Scientist: How does a small protein grip a surface where greasy side chains lie among arginines and lysines? That is the problem posed by this site on the UPF0102 protein DES45_104417 from Hyphomicrobiales.

The target sequence is: MRNALERRRATFLRGLGAERVALLFLLMKGYRPLARRYAAAGGEIDLIVMRGDTIAFVEVKARGLMDDALAAITPAKRRRFSRAARAWLSRHPWAATKTWRADAVFVAPRRWPRHLPAAFELEMS

The starting design, a 66-residue minibinder, is: MKEFEKLTAKEIAILDFFEKRIEKFIKIEKKFSDKDDEELKEYQKKLQKTFIKFLKENGLIYLLFY

A model of the two together, with the target as the first chain:
């Protein structure tokens, strides 16, 4: 009984998808969604959200340990992610006056989500 | 970085309660994607308020800072 319930709860979080869990968590923190699963310029961004003067380009990682998840955001991934962010910004001139940030949200089975603001630097050159 | 804590039964119940609400949020978002999103803003405010109330009532407000 207990193991089946815990297995169902882990499947629930994975059934929702890490991106939906991340979206819920960011919504509860007051972020508003601007885009989901944005793909451009050979890169992909899981969530683009805004709160106040900050636009956060968000990578969602479904990993058990935060250190391992951070290591998985490789330099090549950061370059592709940054290209997509620049593409999005080029299409939204109003965003030029905002602060731009690359964030991570870590989602793991049976763990509360963790939001790491400014998880890496955006490459804007 | 701190290790994530395992979810308690209360934390799981809170997430289960909000599962339907995230689906409704997504439906509203799709409905008004190229219009004034006032309905979406109002619904998000209601969700946030309800969520914070549930966290406070259960001594879990610290989870907003994760």
């Amino acid at each position: 009984m207990r193991n089946a319930l815990e297995r169902r709860r882990a499947t629930f979080l994975r059934g929702l998808g890490a991106e939906r869990v991340a979206l819920l968590f960011l919504l509860m923190k007051g972020y508003r969604p601007l885009a989901r699963r944005y793909a451009a310029a050979g890169g992909e961004i899981d969530l683009i959200v805004m709160r106040g003067d900050t636009i956060a380009f968000v990578e969602v990682k479904a990993r058990g340990l935060m250190d391992d998840a951070l290591a998985a955001i490789t330099p090549a991934k950061r370059r592709r992610f940054s290209r997509a962010a620049r593409a999005w910004l080029s299409r939204h001139p109003w965003a030029a006056t905002k602060t731009w940030r690359a964030d991570a949200v870590f989602v793991a089975p049976r763990r509360w989500p963790r939001h790491l603001p400014a998880a890496f630097e955006l490459e804007m050159s | 970085m701190k290790e994530f804590e395992k979810l308690t039964a209360k934390e799981i119940a809170i997430l289960d309660f909000f599962e339907k609400r995230i689906e409704k949020f997504i439906k509203i978002e799709k409905k008004f994607s190229d219009k004034d999103d006032e309905e979406l803003k109002e619904y998000q405010k209601k969700l946030q308020k309800t969520f914070i109330k549930f966290l406070k009532e259960n001594g879990l407000i610290y989870l907003l800072f994760y």

Colleague: It has to cover the nonpolar patches while accommodating the charges around them. None of these binders has been made or tested, so structures and binding effects alike are computed.

Scientist: If we make Q48K in the binder, do we lose affinity?

Colleague: Yes, predicted affinity falls. Gln48, in the binder's second helix, lies against target Met28 and hydrogen-bonds to its backbone. The lysine variant has no reliable placement on the target. It may miss that bond, or suffer from putting positive charge near target Lys29. We keep the starting design.

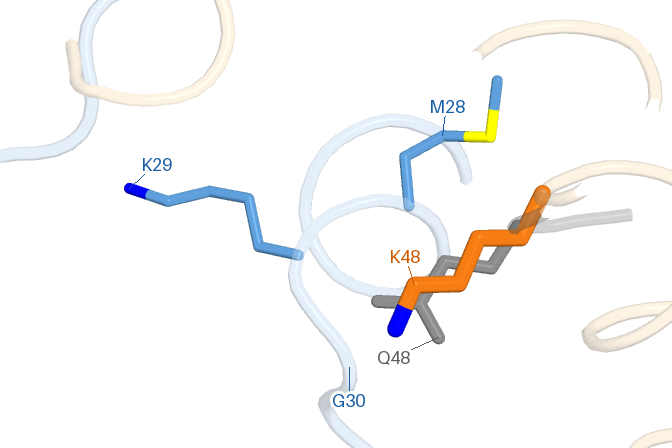
Q48K beside target Met28, Lys29 and Gly30, with the old side chain gray, the new one orange and target residues blue. These views use one predicted model apiece and draw its polar contacts as dashes; the text counts only contacts that most of the models share.

Scientist: Good or bad for binding: L7M, E19K and Q44A together?

Colleague: Bad, in the prediction, so none is kept. Leu7, in the binder's opening loop, rests on target Arg110, Arg111 and Trp112, while Glu19 has no stable partner. Gln44 hydrogen-bonds to the backbone of target Leu27 and Tyr31, which an alanine side chain cannot do. That is a plausible cost, but the new complex is too uncertain to assign blame.

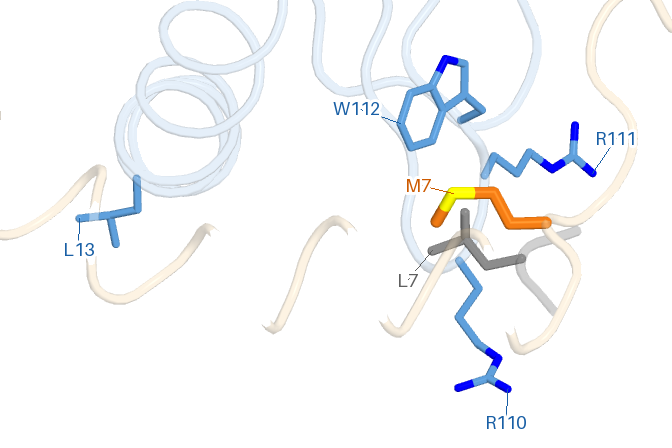
L7M near target Arg110, Arg111 and Trp112.

Scientist: Does a variant with F4M, L7M and L15F outperform the working design?

Colleague: It does, by prediction, and all three carry forward. Phe4 has no lasting contact, whereas the flexible Met4 settles among target residues including Phe106, Val107 and Pro113, with a backbone bond to Gly64. Met7 keeps the leucine's partners and adds a backbone bond to target Arg110. In the first helix, Leu15 touches target Phe12 and Trp112; the larger Phe15 reaches Val21, Leu24, Trp112 and Pro113. Fuller nonpolar coverage probably helps, though the credit is shared.

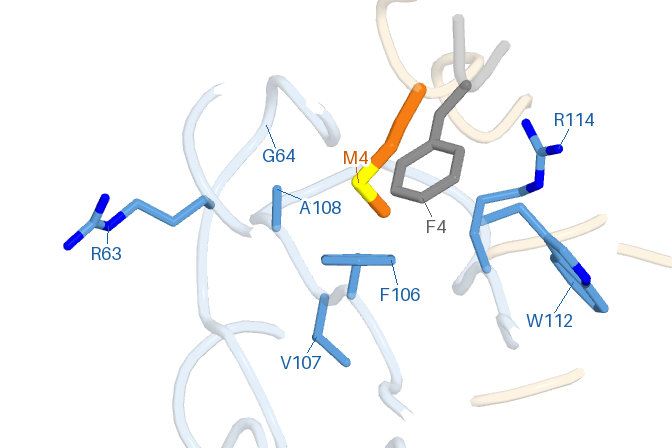
F4M among target Gly64, Phe106, Val107 and Arg114.

Scientist: Do E29I and L47Q cost us affinity?

Colleague: Yes, predicted binding weakens, and we drop both. Ile29 still touches target Pro33 but cannot make Glu29's salt bridge to target Arg36. Gln47 stays against target Met28, setting a polar amide where leucine offers a greasy surface. Either could matter.

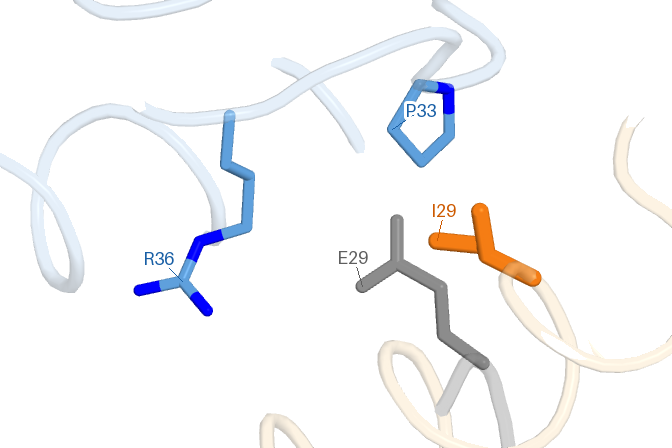
E29I beside target Pro33 and Arg36.

Scientist: Are F25I and Q48L good or bad for binding?

Colleague: Bad, as modelled, so neither stays. The binder's Phe25, in the first helix, spans target Leu27 and Pro33, while isoleucine only grazes Leu27. Leu48 touches target Gly30 and gives up the bond to the Met28 backbone. The salt bridge from binder Glu29 goes too. Both replacements for Gln48 remove its amide, which may be the useful feature.

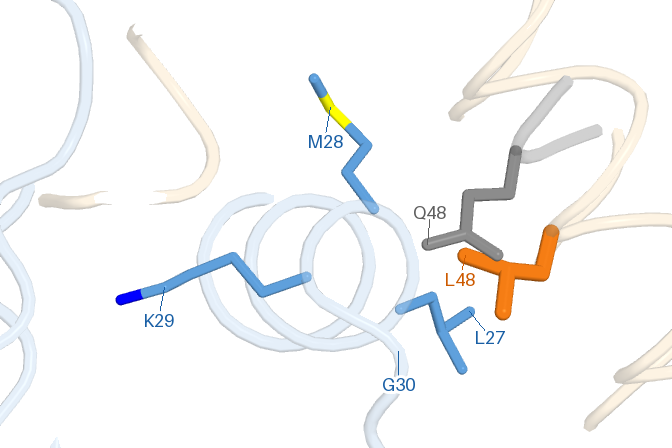
Q48L near target Met28, Lys29 and Gly30.

Scientist: Is it correct to say that K6P outperforms the working design?

Colleague: Correct, it is predicted to bind better and becomes the working design. Lysine and proline both lean on target Arg111. Elsewhere, binder Met4 gains target Ala108, and binder Asp37 loses a salt bridge to target Arg32. The contacts explain little. Proline may stiffen the opening loop, and it removes a positive charge beside two target arginines.

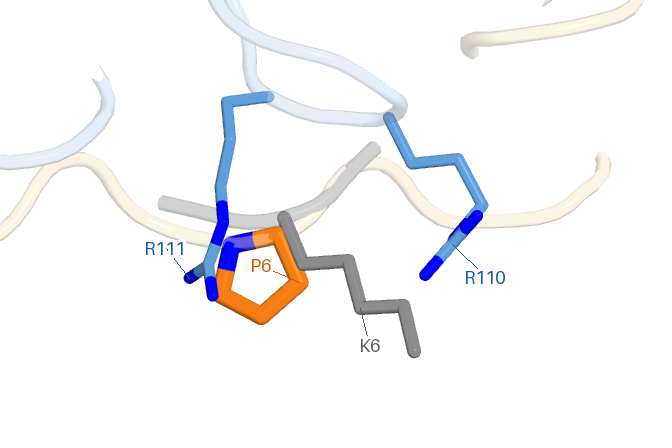
K6P beside target Arg110 and Arg111.

Scientist: Do we lose affinity with L63N?

Colleague: Yes, the predicted loss is large, so leucine stays. Leu63, in the third helix, lies on target Trp112 and makes a backbone hydrogen bond with it. Asparagine keeps contact but loses the bond, and binder Tyr66 loses its hold on target Lys29 and Trp112. A small polar side chain seems a poor cover for that broad ring.

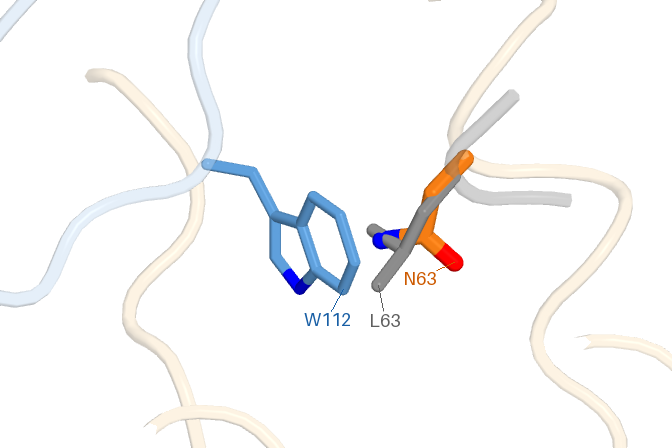
L63N against target Trp112.

Scientist: Good or bad: E5K, F51S and L64V?

Colleague: Very bad for predicted binding, and the set is dropped. Binder Glu5 and Leu64 make backbone hydrogen bonds with target Trp112 and Lys29, respectively. Phe51, in the second helix, bridges target Met28 and Trp112, and serine is far too small to fill that space. This makes F51S a suspect, but the variant has no dependable pose to inspect.

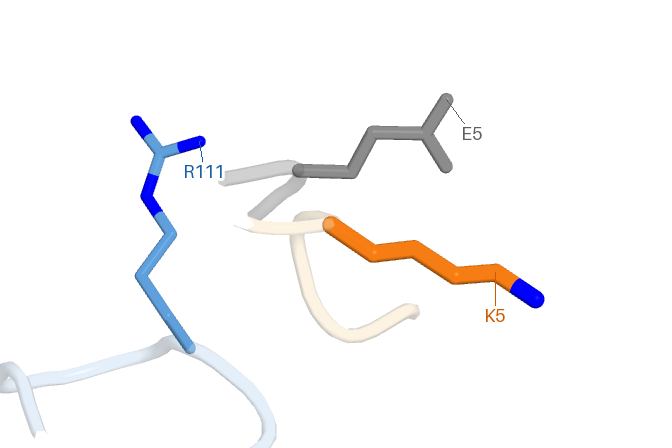
E5K near target Arg111.

Scientist: Does the combination of D16E, F25Y and L55M beat the working design?

Colleague: No, it underperforms in the prediction and is set aside. Glu16 reaches target Arg8 for a salt bridge that the shorter aspartate lacks. Tyr25 keeps target Leu27 and Pro33, while Met55 loses leucine's faint touch on target Trp112. Binder Gln44 also loses its bond to the Leu27 backbone. The cause is unclear, but an added salt bridge evidently doesn't guarantee a gain.

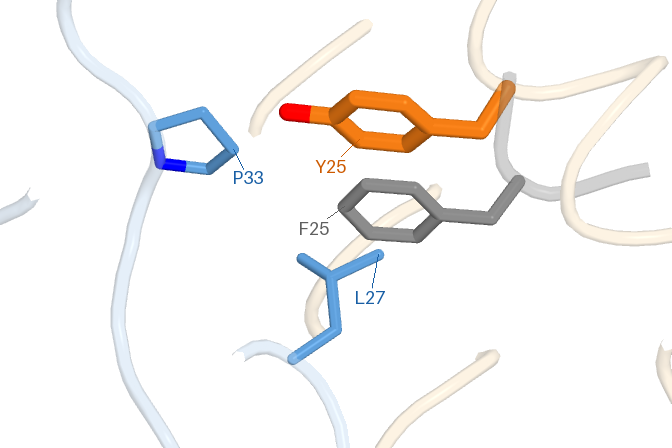
F25Y against target Leu27 and Pro33.

Scientist: If we make F25V alone, do we lose affinity?

Colleague: Yes, computed affinity falls sharply, so phenylalanine stays. Valine still touches target Leu27 and Pro33, but the second helix loosens: binder Gln44, Leu47 and Phe51 stop packing against target Leu27, Met28 and Trp112, respectively. I infer that the ring's bulk helps seat the neighbouring helix. Valine also favors helices less.

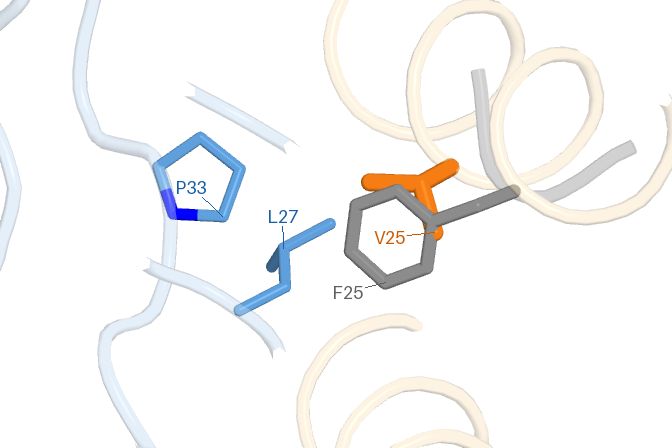
F25V against target Leu27 and Pro33.

Scientist: Are E3Q, M7A and E29P good or bad for binding?

Colleague: Very bad, by prediction, and none survives. Gln3 loses the glutamate's contact with target Leu65. Ala7 holds only target Arg111, where methionine also reaches Phe12, Arg110 and Trp112. Pro29 forfeits the salt bridge to target Arg36 and may distort the first helix. The binder shifts on the target, and the three effects cannot be separated.

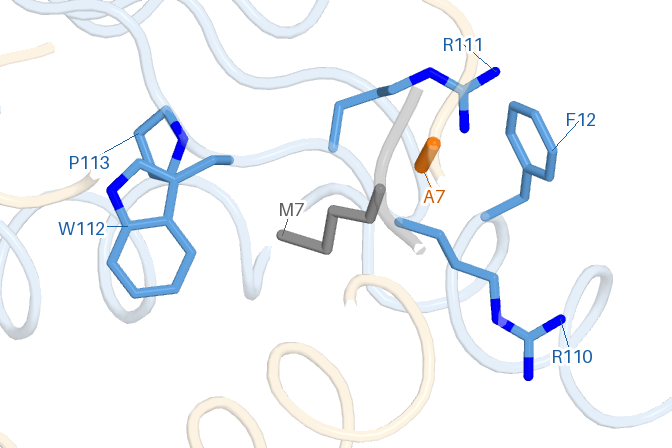
M7A near target Phe12, Arg110, Arg111 and Trp112.

Scientist: Would D16E, Q44Y and Y66Q outperform the working design?

Colleague: No, they are predicted to do far worse, so we leave them out. Asp16 has no regular partner, but Gln44 bonds to the target backbone, where a bulky tyrosine may not fit. Tyr66, at the binder's end, rests on target Trp112 and Arg114 and makes backbone bonds with Lys29 and His115. With no convincing pose for the variant, we cannot tell what remains.

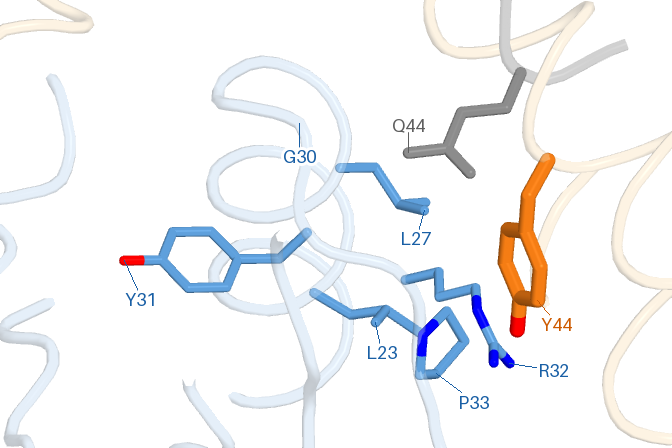
Q44Y near target Leu27, Tyr31 and Pro33.

Scientist: Does pairing Q44Y with L63N cost affinity?

Colleague: Yes, a great deal in the prediction, and both are discarded. The pair removes the amide bonding to target Leu27 and Tyr31 and the leucine covering target Trp112, and again no clear pose emerges. L63N is already very costly alone, so this says little about Tyr44.

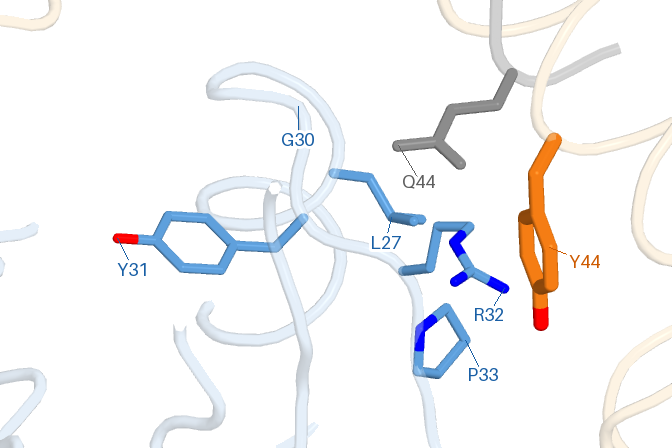
Q44Y beside target Leu27, Tyr31 and Arg32.

Scientist: Good or bad for binding: E5D and F25I?

Colleague: Very bad, as computed, so the working design stands. Asp5 only brushes target Arg110, Arg111 and Trp112, without Glu5's backbone bond to Trp112. Ile25 keeps target Leu27 but loses Pro33. That fits a preference for a ring at binder position 25, although the loop change may contribute.

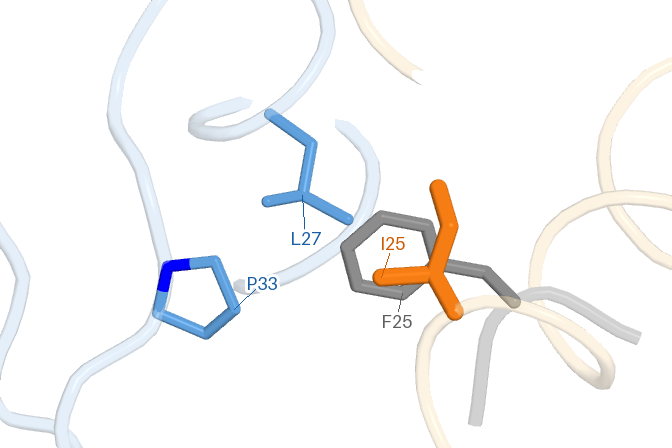
F25I beside target Leu27 and Pro33.

Scientist: Is it correct to say that E19L, L64V and Y66N together outperform the working design?

Colleague: Correct, predicted binding improves, and all three carry forward. Glu19 hardly reaches target Arg8, whereas Leu19 lies on target Val21 and Leu24, extending the first helix's nonpolar face. Val64 trades a backbone bond to target Lys29 for packing against target Phe25 and Lys29. Asn66 gives up the tyrosine's contacts and makes a backbone bond with target Arg51. The added nonpolar contact is a likely benefit, though no change is isolated.

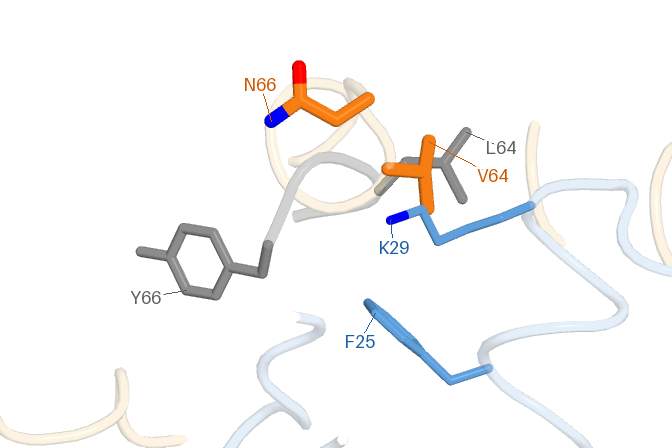
Y66N and L64V near target Phe25 and Lys29, with the old binder laid onto the new pose.

Scientist: If we make R21K, I22L and L63N, do we lose affinity?

Colleague: Yes, predicted affinity falls, and we keep none. Binder position 21 has no steady partner either way. Leu22 reaches target Arg20, Leu23 and Leu24, where isoleucine touches only Leu24. But Asn63 leaves target Trp112, as do binder Phe54 and Leu60. Given its earlier result alone, L63N is the likeliest cause.

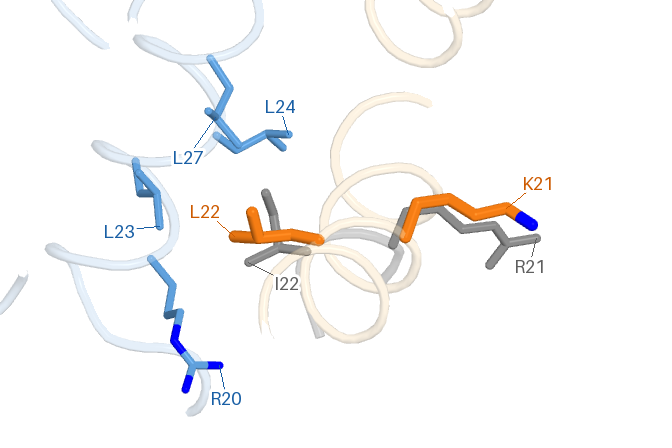
I22L and R21K near target Arg20, Leu23 and Leu24.

Scientist: Is L63Y good or bad for binding?

Colleague: Bad, in the prediction, so leucine remains. Tyrosine still lies on target Trp112, but binder Phe54 loses its contact with that ring, even as binder Phe65 gains target Lys29. Tyrosine may crowd its neighbours. With asparagine also faring poorly, the position seems to need both leucine's size and its nonpolar character.

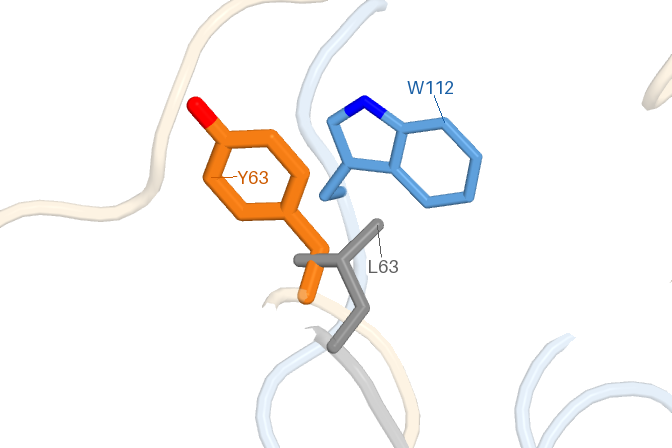
L63Y against target Trp112.

Scientist: Does a variant with E5K and I22L outperform the working design?

Colleague: It does, as modelled, and both are kept. Lys5 retains the backbone bond to target Trp112 and now also packs against it, as lysine's long carbon chain can. Leu22 again spreads from target Leu24 to Arg20 and Leu23, though binder Ile26 loses target Arg36. Each change appeared earlier in a losing set, so a combination's result need not apply to its members.

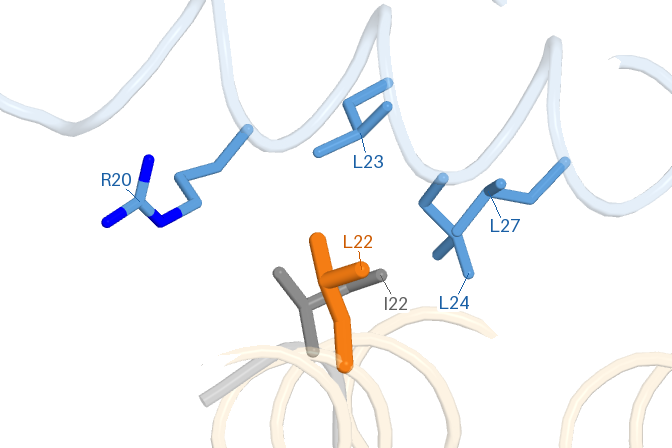
I22L among target Arg20, Leu23 and Leu24.

Scientist: Which design comes out best overall?

Colleague: That one, with F4M, E5K, K6P, L7M, L15F, E19L, I22L, L64V and Y66N. It is predicted to bind far better than the start, with a confidently modelled interface.

Its sequence is: MKEMKPMTAKEIAIFDFFLKRLEKFIKIEKKFSDKDDEELKEYQKKLQKTFIKFLKENGLIYLVFN

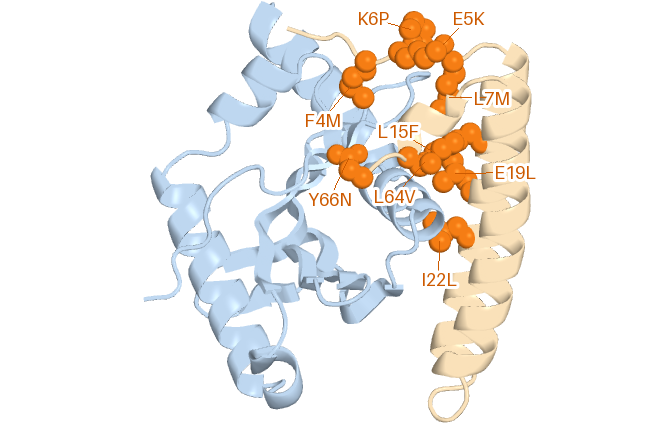
The final complex, with the target pale blue, the binder pale orange and side chains that differ from the start as orange spheres.

Scientist: What does this target want from a binder?

Colleague: The predictions favor a nonpolar enclosure for target Trp112, built from binder Met7, Phe15, Phe51, Phe54, Leu55, Leu60 and Leu63. They favor proline at binder position 6, in a loop whose Met4 reaches target Phe106, Val107 and Pro113. Along the target helix from Val21 to Met28, the favored design uses leucines at 19, 22 and 47 and phenylalanines at 18 and 25. Its polar groups have specific partners: Gln44 and Gln48 bond to the target backbone, while Glu23, Glu29 and Asp37 pair with target Arg20, Arg36 and Arg32.

Single changes argue against valine at binder position 25, lysine at 48, and asparagine or tyrosine at 63. Less certainly, since the evidence comes from combinations, the predictions discourage shrinking Met7 or Phe51 and giving up the Gln44 amide or the Glu29 charge.